# Side-chain swaps at a minibinder's interface with a competence protein

The target, a competence protein from Gammaproteobacteria, offers a largely helical surface of aromatic and aliphatic side chains, bordered by charged residues and loops. A 90-residue minibinder covers it with helices 1 and 4.

Target sequence: MNIYAYHPDDQSKKLIQIDEWVVIYHPNTDGRCKVCHEPVHVRAEASQKQTHFAHYKNSPCPTVKDNNKPYEVLTTLPRDPTLALEAKEWLRNNIVDVYEKIRSEFTELKLQWKELHKLIETANKLDIWSLKGMPHAYIPYVLLMCTDKFEKTSSTYSRKQACFFVLETSPEGIGFWNENGFYKKEIWEIQLPSRNVINHNIDLSLKKAWYVNISHELLK

Starting binder: MSEREERLFLEMLEEQLLEVFEDKSEENGNEEEVEELREMLEDILNNEDGMYEDILKEMESLAEKYGIGEEFKEIKKDLKGLLKFLEKFV

Modelled complex:
């Protein structure tokens, strides 16, 4: 149930809780979803259920129940097949750094090597390597989008919260990959089954693992 | 695998094993055991006379001692699978 939205005229995108929203604004005032940025309307139900923000019909937003295909946005982006080799070589040469980056930035995910392997296999099927204009430093975040669900695990290094990941769509007039660096782009962790959203800043730096030179030589 | 590839594989295995044990120790509060394991693994890996297979057996024995032997076997299998995949990836 979505109880936060921002006002379309507020450039800061400050999230306002629904109980505060209904005090400030008229009942017909639409907010914007923090994840998909589309209009959401205030909905009050006659039952004892809480007033909330609701998407309009046929919304593709990943926060809508039954929308579990976060990678679909990638299928709409421009591609150039001549770019694929360079992107794949970048990943191969930096695989250890990519793994460590995901582990350090998403500590509760507790990503395993076998899961990274599966993400890369899916990335091949989706051909994310041909995405035109994608900086290679985005590859860790795009890989996280290559599954519709990271399941809870019960092993020693267990993931306690199921989730999936969505890259924020860019506002009109700003390229999807934010080439100019003007807009602070985020990746969002969508918890399941609740669909609570955790916002993560995208950091395009890549910290070199302490054994980086060795890994580069192995994979050449 | 070449000697350099074997060395890299062992170092990746060390790091993953430590990550697994750190996660387990966070739940149990055994930070000293994490550092102890790190030192013992580094001693094994810094043995200049060590043969790849002997080092691997020592790491497995150590993992069993620390209650993560099954995790070691899975990590080893998964990492070998990924490295073979990456050889053909490009």
């Amino acid at each position: 149930m979505n109880i936060y939205a921002y006002h379309p005229d507020d450039q800061s995108k400050k999230l306002i809780q629904i109980d505060e929203w209904v005090v400030i604004y008229h009942p017909n005032t639409d907010g914007r979803c923090k994840v998909c940025h589309e209009p959401v309307h205030v909905r009050a139900e006659a039952s004892q259920k809480q007033t909330h923000f609701a998407h309009y019909k046929n919304s593709p937003c990943p926060t809508v129940k039954d929308n579990n295909k976060p990678y679909e946005v990638l299928t709409t982006l421009p591609r150039d097949p001549t770019l694929a080799l360079e992107a794949k070589e970048w990943l191969r040469n930096n695989i250890v750094d990519v793994y460590e980056k995901i582990r350090s930035e998403f500590t509760e995910l507790k990503l395993q090597w076998k899961e990274l392997h599966k993400l890369i296999e899916t990335a091949n099927k989706l051909d994310i390597w041909s995405l035109k204009g994608m900086p290679h430093a985005y590859i860790p975040y795009v890989l996280l989008m290559c599954t519709d669900k990271f399941e809870k695990t019960s092993s020693t290094y267990s993931r306690k919260q199921a989730c999936f990941f969505v890259l924020e769509t860019s506002p009109e007039g700003i390229g999807f990959w934010n080439e100019n660096g003007f807009y602070k782009k985020e990746i969002w962790e969508i918890q399941l089954p609740s669909r609570n959203v955790i916002n993560h800043n995208i950091d395009l730096s890549l910290k070199k693992a302490w054994y980086v030179n060795i890994s580069h030589e192995l994979l050449k | 695998m070449s000697e350099r590839e074997e060395r890299l594989f062992l170092e990746m295995l060390e790091e993953q094993l430590l990550e697994v044990f750190e996660d387990k120790s966070e739940e149990n509060g055994n930070e000293e055991e994490v550092e102890e394991l790190r030192e013992m693994l580094e001693d094994i890996l810094n043995n200049e006379d060590g043969m790849y297979e002997d080092i691997l057996k020592e790491m497995e024995s150590l993992a069993e001692k620390y209650g993560i032997g099954e995790e070691f076997k899975e990590i080893k299998k998964d990492l070998k699978g990924l490295l073979k995949f990456l050889e053909k990836f490009v």

All structures and binding effects here are model predictions, not experimental findings. Each step makes one or two swaps in the binder and compares the result with the parent, the best design so far.

## The surface around target Trp113 and Arg103

Step 1 is L82G. In helix 4, the binder's Leu82 rests against target Trp113 and His117. The swap is computed to be favorable and enters the parent. Gly82 only grazes Trp113, but the binder shifts: its Leu8, Met12 and Gln16 gain contact with target Val96, Tyr99 and Arg103, respectively, while some other helix 1 contacts lapse. Glycine usually destabilizes a helix, so the benefit may come from removing bulk and letting the binder settle differently.

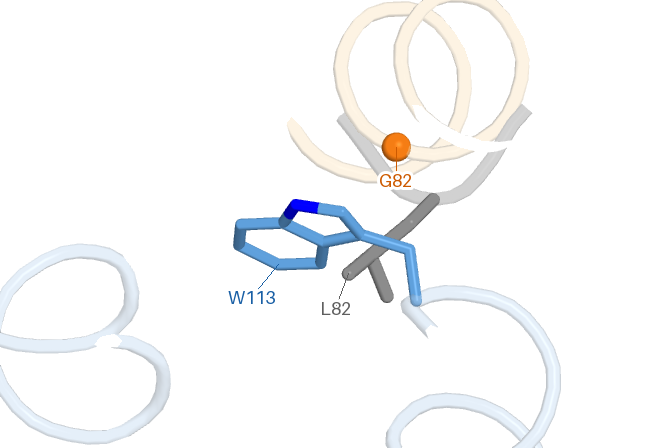
L82G beside target Trp113, with the old binder overlaid on the new pose, the old side chain gray, the new residue orange and the target blue. The close-ups each come from a single predicted structure, whose polar contacts are dashed; the discussion ignores those that don't recur across predictions.

Step 2 pairs E19Y with E71N. The binder's Glu19, in helix 1, forms a salt bridge with target Arg103, and Glu71, in helix 4, touches target Thr156. The pair is computed to be strongly unfavorable. Tyr19 lies against Arg103 and hydrogen-bonds to target Glu100, Asn71 hydrogen-bonds to Thr156, and the pose moves. The lost salt bridge is a plausible cause, though the swaps cannot be separated.

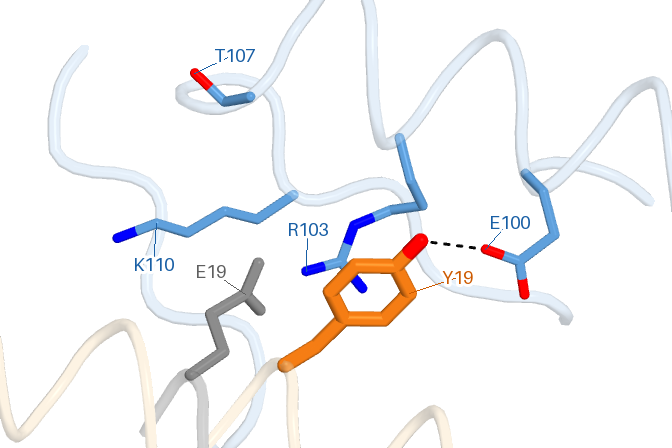
E19Y near target Glu100, Arg103 and Lys110.

Step 3 combines M12Y and E74L. Binder Met12 nestles against target Tyr99 and Trp113, while Glu74 hydrogen-bonds to target Thr156, including its backbone. The computed effect is highly unfavorable, and no reliable binding arrangement emerges. A rigid ring may not fit where flexible methionine does, and leucine's side chain cannot hydrogen-bond; either could be responsible.

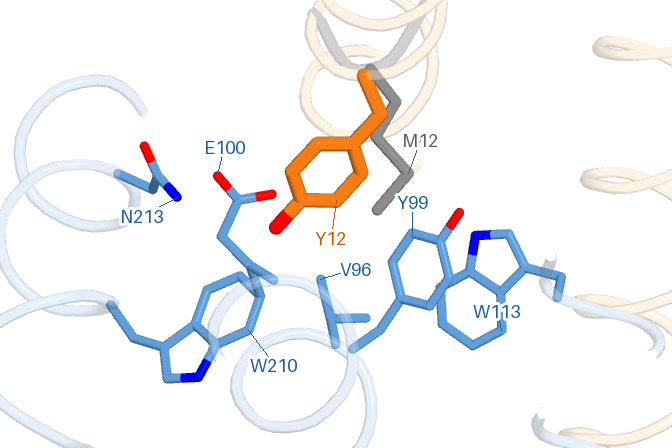
M12Y among target Val96, Tyr99 and Trp113.

Step 4 makes D78Q and V90Q. In helix 4, binder Asp78 contacts target Gln112, Trp113 and Tyr157 and hydrogen-bonds to the backbone of Trp113 and Lys114. The terminal Val90 just brushes target Arg92. This pair is computed to be neutral, so the parent stays. Gln78 keeps the packing and the Trp113 bond, trading the Lys114 bond for one to Tyr157, which may compensate. Gln90 remains peripheral.

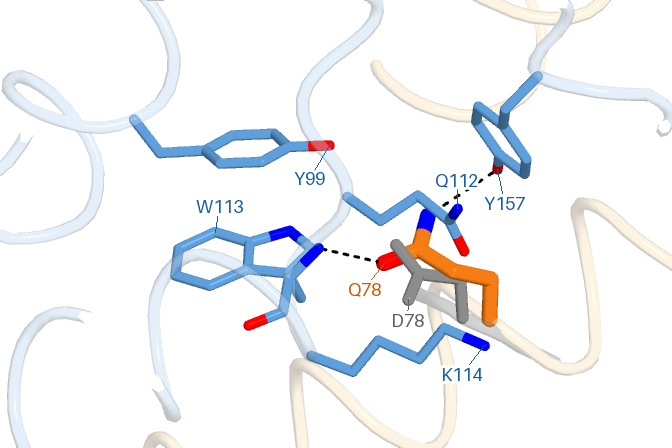
D78Q beside target Gln112, Trp113, Lys114 and Tyr157.

Step 5 is F89L, at the end of helix 4, where the binder's phenylalanine lies against target Leu91, Arg92, Ile95 and Ile120. The change is computed to make little difference and is not kept. Leu89 still reaches Arg92 and Ile95, suggesting that a smaller hydrophobic group suffices in this parent.

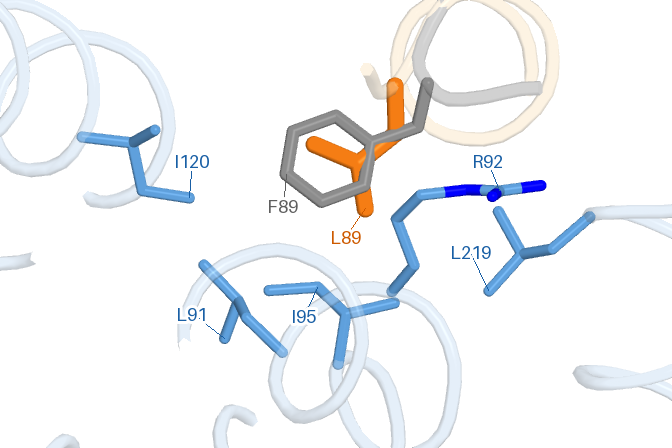
F89L near target Leu91, Arg92, Ile95 and Ile120.

In step 6, E19R and E74Q replace the binder glutamates that engage target Arg103 and Thr156. Together they are computed to be very unfavorable. The pose shifts, and Arg19 forms a salt bridge with target Glu100 but sits close to the positive Arg103. Gln74 loses the hydrogen bonds to Thr156. Both charge repulsion and those missing bonds could contribute.

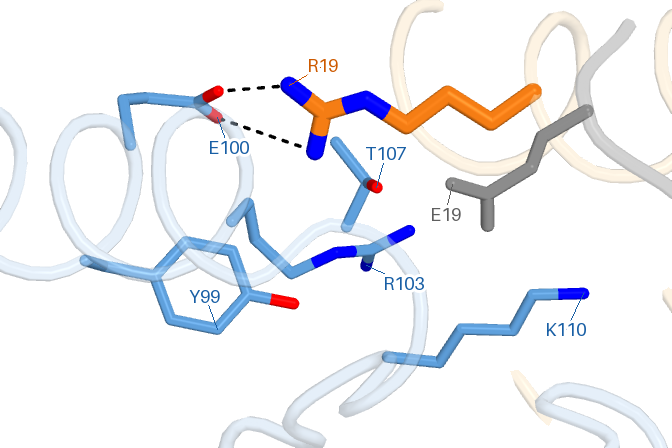
E19R near target Glu100 and Arg103.

## Helix 4 along the target's Gln112 to Ile120

Step 7 joins D78W to F85L. Binder Asp78 bonds to the target backbone at Trp113 and Lys114, and Phe85 covers target Trp113, His117 and Ile120. The result is computed to be heavily unfavorable, with the binder's placement uncertain. Tryptophan may crowd a close polar site, or leucine may leave the hydrophobic patch underfilled.

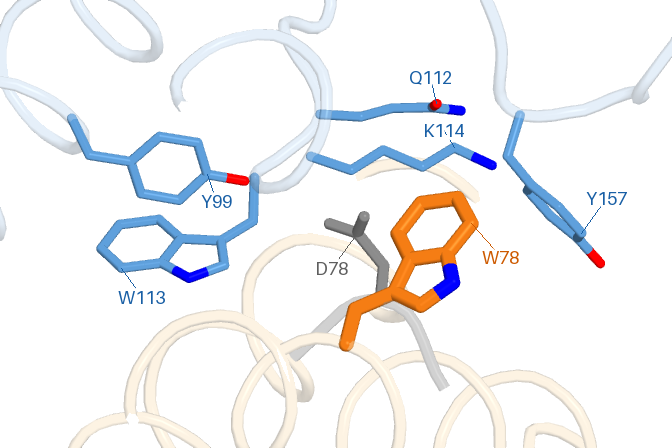
D78W beside target Gln112, Trp113 and Lys114.

Step 8 tries D78T with F89W, changing the same backbone-bonded aspartate and the binder ring that rests on target Ile95 and Ile120. These swaps are computed to be sharply unfavorable, and the model cannot place the binder with confidence. Branched threonine may miss the backbone bonds, or tryptophan may be too large; neither is isolated.

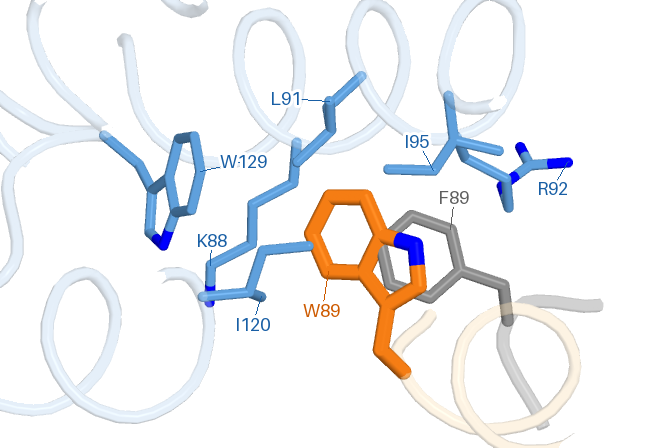
F89W overlaid on the parent's pose, near target Arg92, Ile95 and Ile120.

Step 9 makes D78N alone, putting an amide in place of the carboxylate that bonds to target Trp113 and Lys114. It is computed to be unfavorable. Asn78 hydrogen-bonds to target Gln112, Tyr157 and the Trp113 backbone, but loses the Lys114 bond and the packing against Gln112 and Trp113. Glutamine also lacks the charge and the Lys114 bond yet is tolerated in step 4, so the lost packing may be what matters.

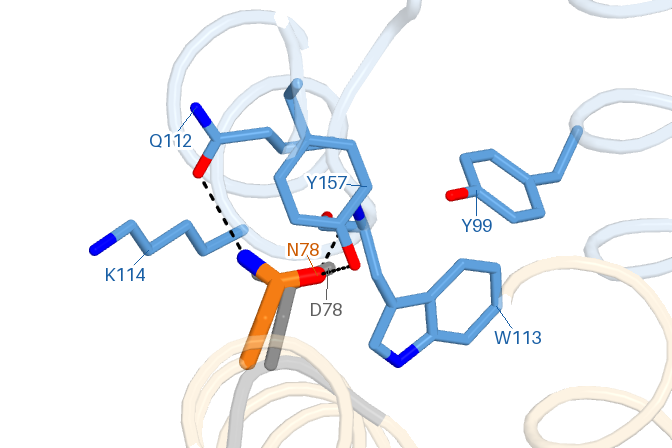
D78N beside target Gln112, Trp113, Lys114 and Tyr157.

## The middle of helix 1 and its neighbors

Step 10 introduces Q16K and E19Q. Binder Gln16 hydrogen-bonds to target Tyr99 and Tyr157 and leans on Arg103, the salt-bridge partner of binder Glu19. The pair is computed to be strongly unfavorable and yields no dependable pose. Adding a positive charge while removing a negative one probably suits Arg103 poorly.

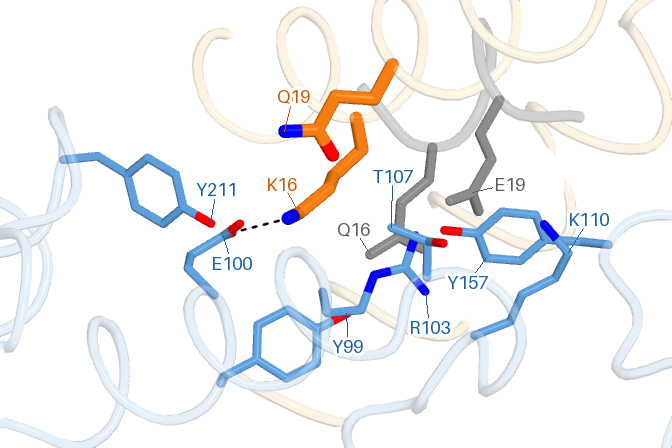
Q16K and E19Q near target Tyr99, Arg103 and Tyr157.

Step 11, E19I, changes only the binder's partner for target Arg103. The computed result is unfavorable by a wide margin. Ile19 makes just glancing contact with the target, and binder Gln16 loses its hydrogen bonds to target Tyr99 and Tyr157. This single swap suggests that the glutamate anchors the region, consistent with the losses in every earlier variant lacking it.

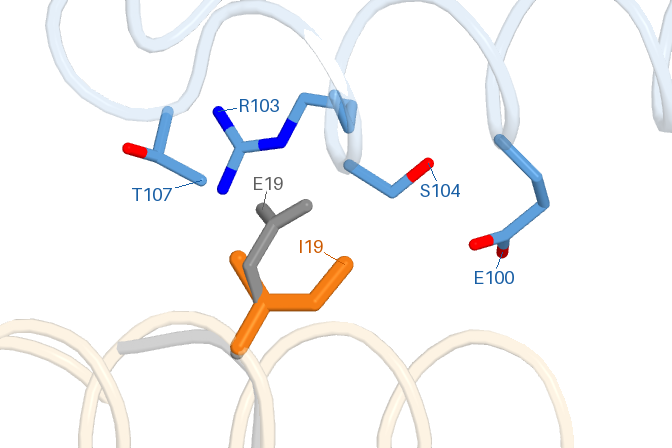
E19I near target Glu100, Arg103, Ser104 and Thr107, with the old binder overlaid on the new pose.

Step 12 is Q16H, at the binder glutamine that bonds to target Tyr99 and Tyr157. Histidine is computed to be unfavorable. It preserves those bonds and adds packing against Tyr99, so the contacts do not explain the loss.

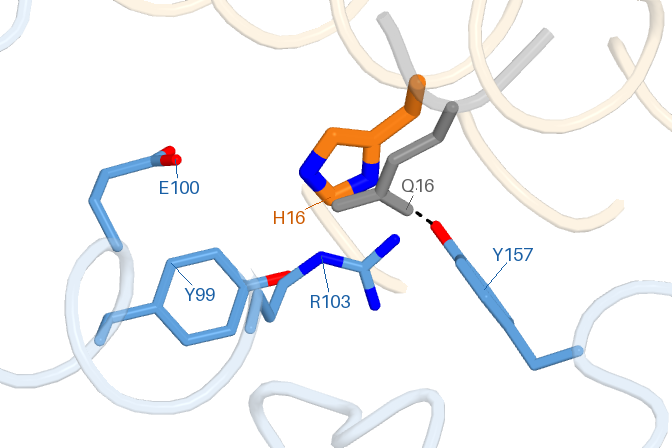
Q16H among target Tyr99, Arg103 and Tyr157.

Step 13 couples E19K with G82P. Binder Glu19 pairs with target Arg103, and Gly82 sits lightly by target Trp113. The combination is computed to be severely unfavorable, leaving the pose unresolved. Lysine could be repelled by Arg103, and proline, lacking a backbone amide hydrogen, could distort helix 4.

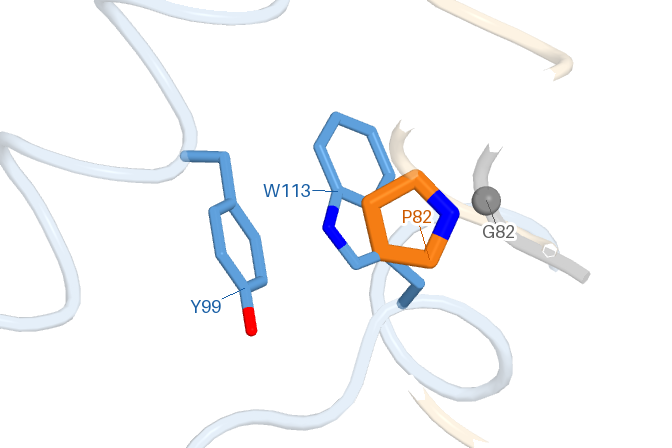
G82P overlaid on the parent's pose, near target Tyr99 and Trp113.

## Patches around target Ile95 and Trp210

Step 14 is R7W, early in helix 1, where the binder's arginine has no consistent target contact. The swap is computed to be neutral and is set aside. Trp7 finds no lasting partner either, so its large surface apparently goes unused.

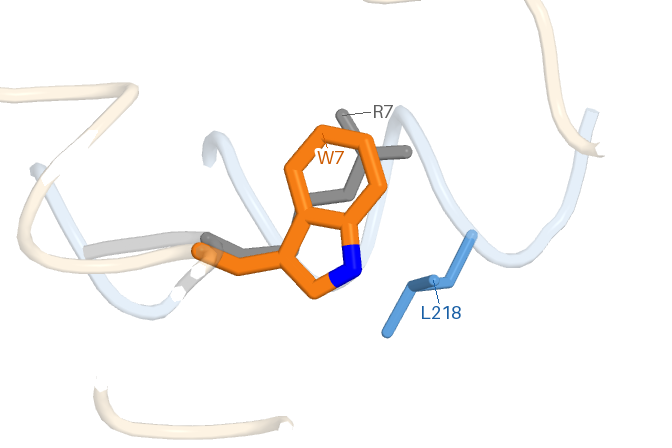
R7W near target Leu218.

Step 15 brings V20A and F85Y. In helix 1, binder Val20 touches target Thr156; in helix 4, Phe85 lies over target Trp113, His117 and Ile120. The pair is computed to be favorable, and both swaps join the parent. Ala20 meets target Tyr157, while Tyr85 keeps the ring's contacts and adds target Ile95. Binder Arg4 also gains a salt bridge with target Glu217, though some contacts with target Thr156 and Tyr157 lapse. Broader aromatic coverage or reduced bulk at position 20 may help, but neither swap can take sole credit.

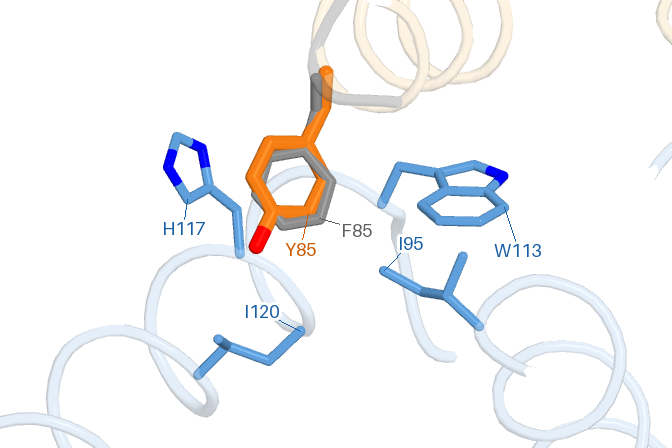
F85Y against target Ile95, Trp113, His117 and Ile120.

Step 16 applies F89L to this parent, whose Phe89 contacts target Arg92, Ile95 and Leu219. Here the swap is computed to be unfavorable and is dropped. Leu89 retains only Ile95, whereas in step 5 it also reached Arg92. The larger ring seems to matter more in this setting, showing how a swap's effect can depend on its parent.

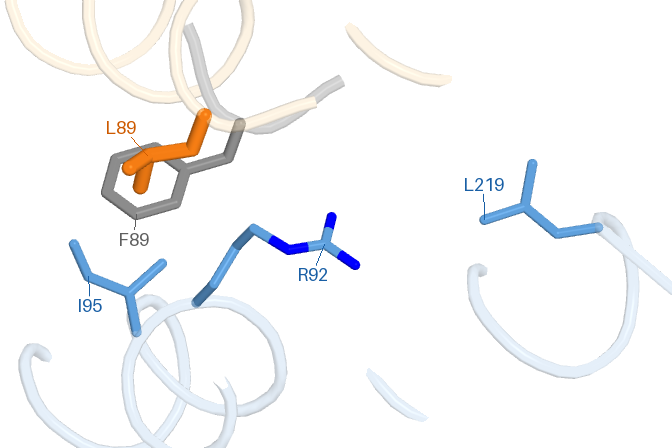
F89L near target Arg92, Ile95 and Leu219.

Step 17 is E11Y, in helix 1, where the binder's glutamate lies along target Trp210 and Tyr211. The computed effect is neither favorable nor unfavorable, and the parent stands. Tyr11 keeps those contacts and adds target Ile214, but binder Arg7 loses Ile214 and Glu27 loses its salt bridge with target Lys160. Gains and losses may cancel.

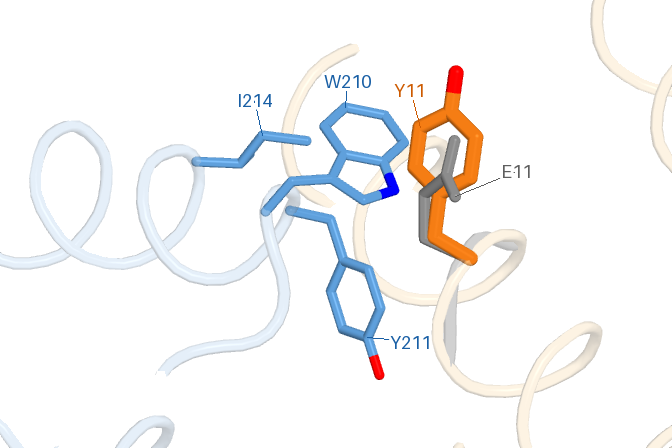
E11Y beside target Trp210, Tyr211 and Ile214.

Step 18 combines E5A with E11Y. Binder Glu5 touches target Leu218, and Glu11 contacts target Trp210 and Tyr211. This too is computed to be neutral, so neither swap is retained. Ala5 still meets Leu218, and Tyr11 again takes over Ile214 from binder Arg7. The charge at position 5 appears dispensable.

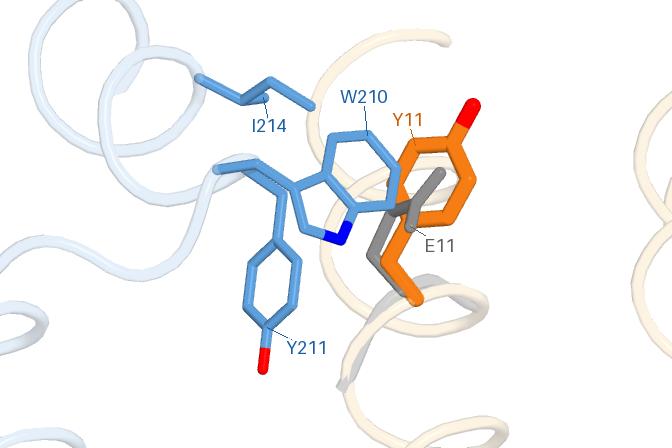
E11Y, made together with E5A, beside target Trp210, Tyr211 and Ile214.

## The interface as a whole

The best design comes from step 15 and carries V20A, L82G and F85Y. It is computed to be far more favorable than the start, with a confidently predicted interface.

Final binder: MSEREERLFLEMLEEQLLEAFEDKSEENGNEEEVEELREMLEDILNNEDGMYEDILKEMESLAEKYGIGEEFKEIKKDLKGGLKYLEKFV

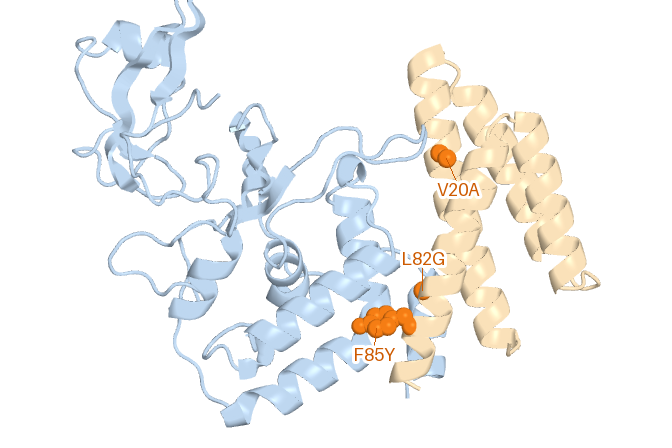
The final complex, with the target pale blue, the binder pale orange and the side chains that differ from the start as orange spheres.

On helix 1, the predictions favor glutamate at binder position 19 opposite target Arg103, and glutamine at 16 beside target Tyr99. Met12 supplies hydrophobic contact with target Tyr99, Trp113 and Tyr211. Binder Arg4, Asp23 and Glu27 add modelled salt bridges with target Glu217, Lys110 and Lys160, respectively, though none is tested by a swap.

On helix 4, they favor aspartate at 78 against the backbone of target Trp113 and Lys114, with glutamine apparently tolerated, and glycine over leucine at 82. Tyrosine at 85, together with alanine at 20 on helix 1, and phenylalanine at 89 suit the surface, with both rings meeting the hydrophobic patch around target Ile95.

The predictions argue against giving up Glu19, or using histidine at 16 or asparagine at 78. Positive charges beside target Arg103, tryptophan at binder position 78 or 89, tyrosine at 12 and proline at 82 also look risky, on evidence from paired swaps only. Added aromatic bulk at 7 or 11 brings no predicted gain.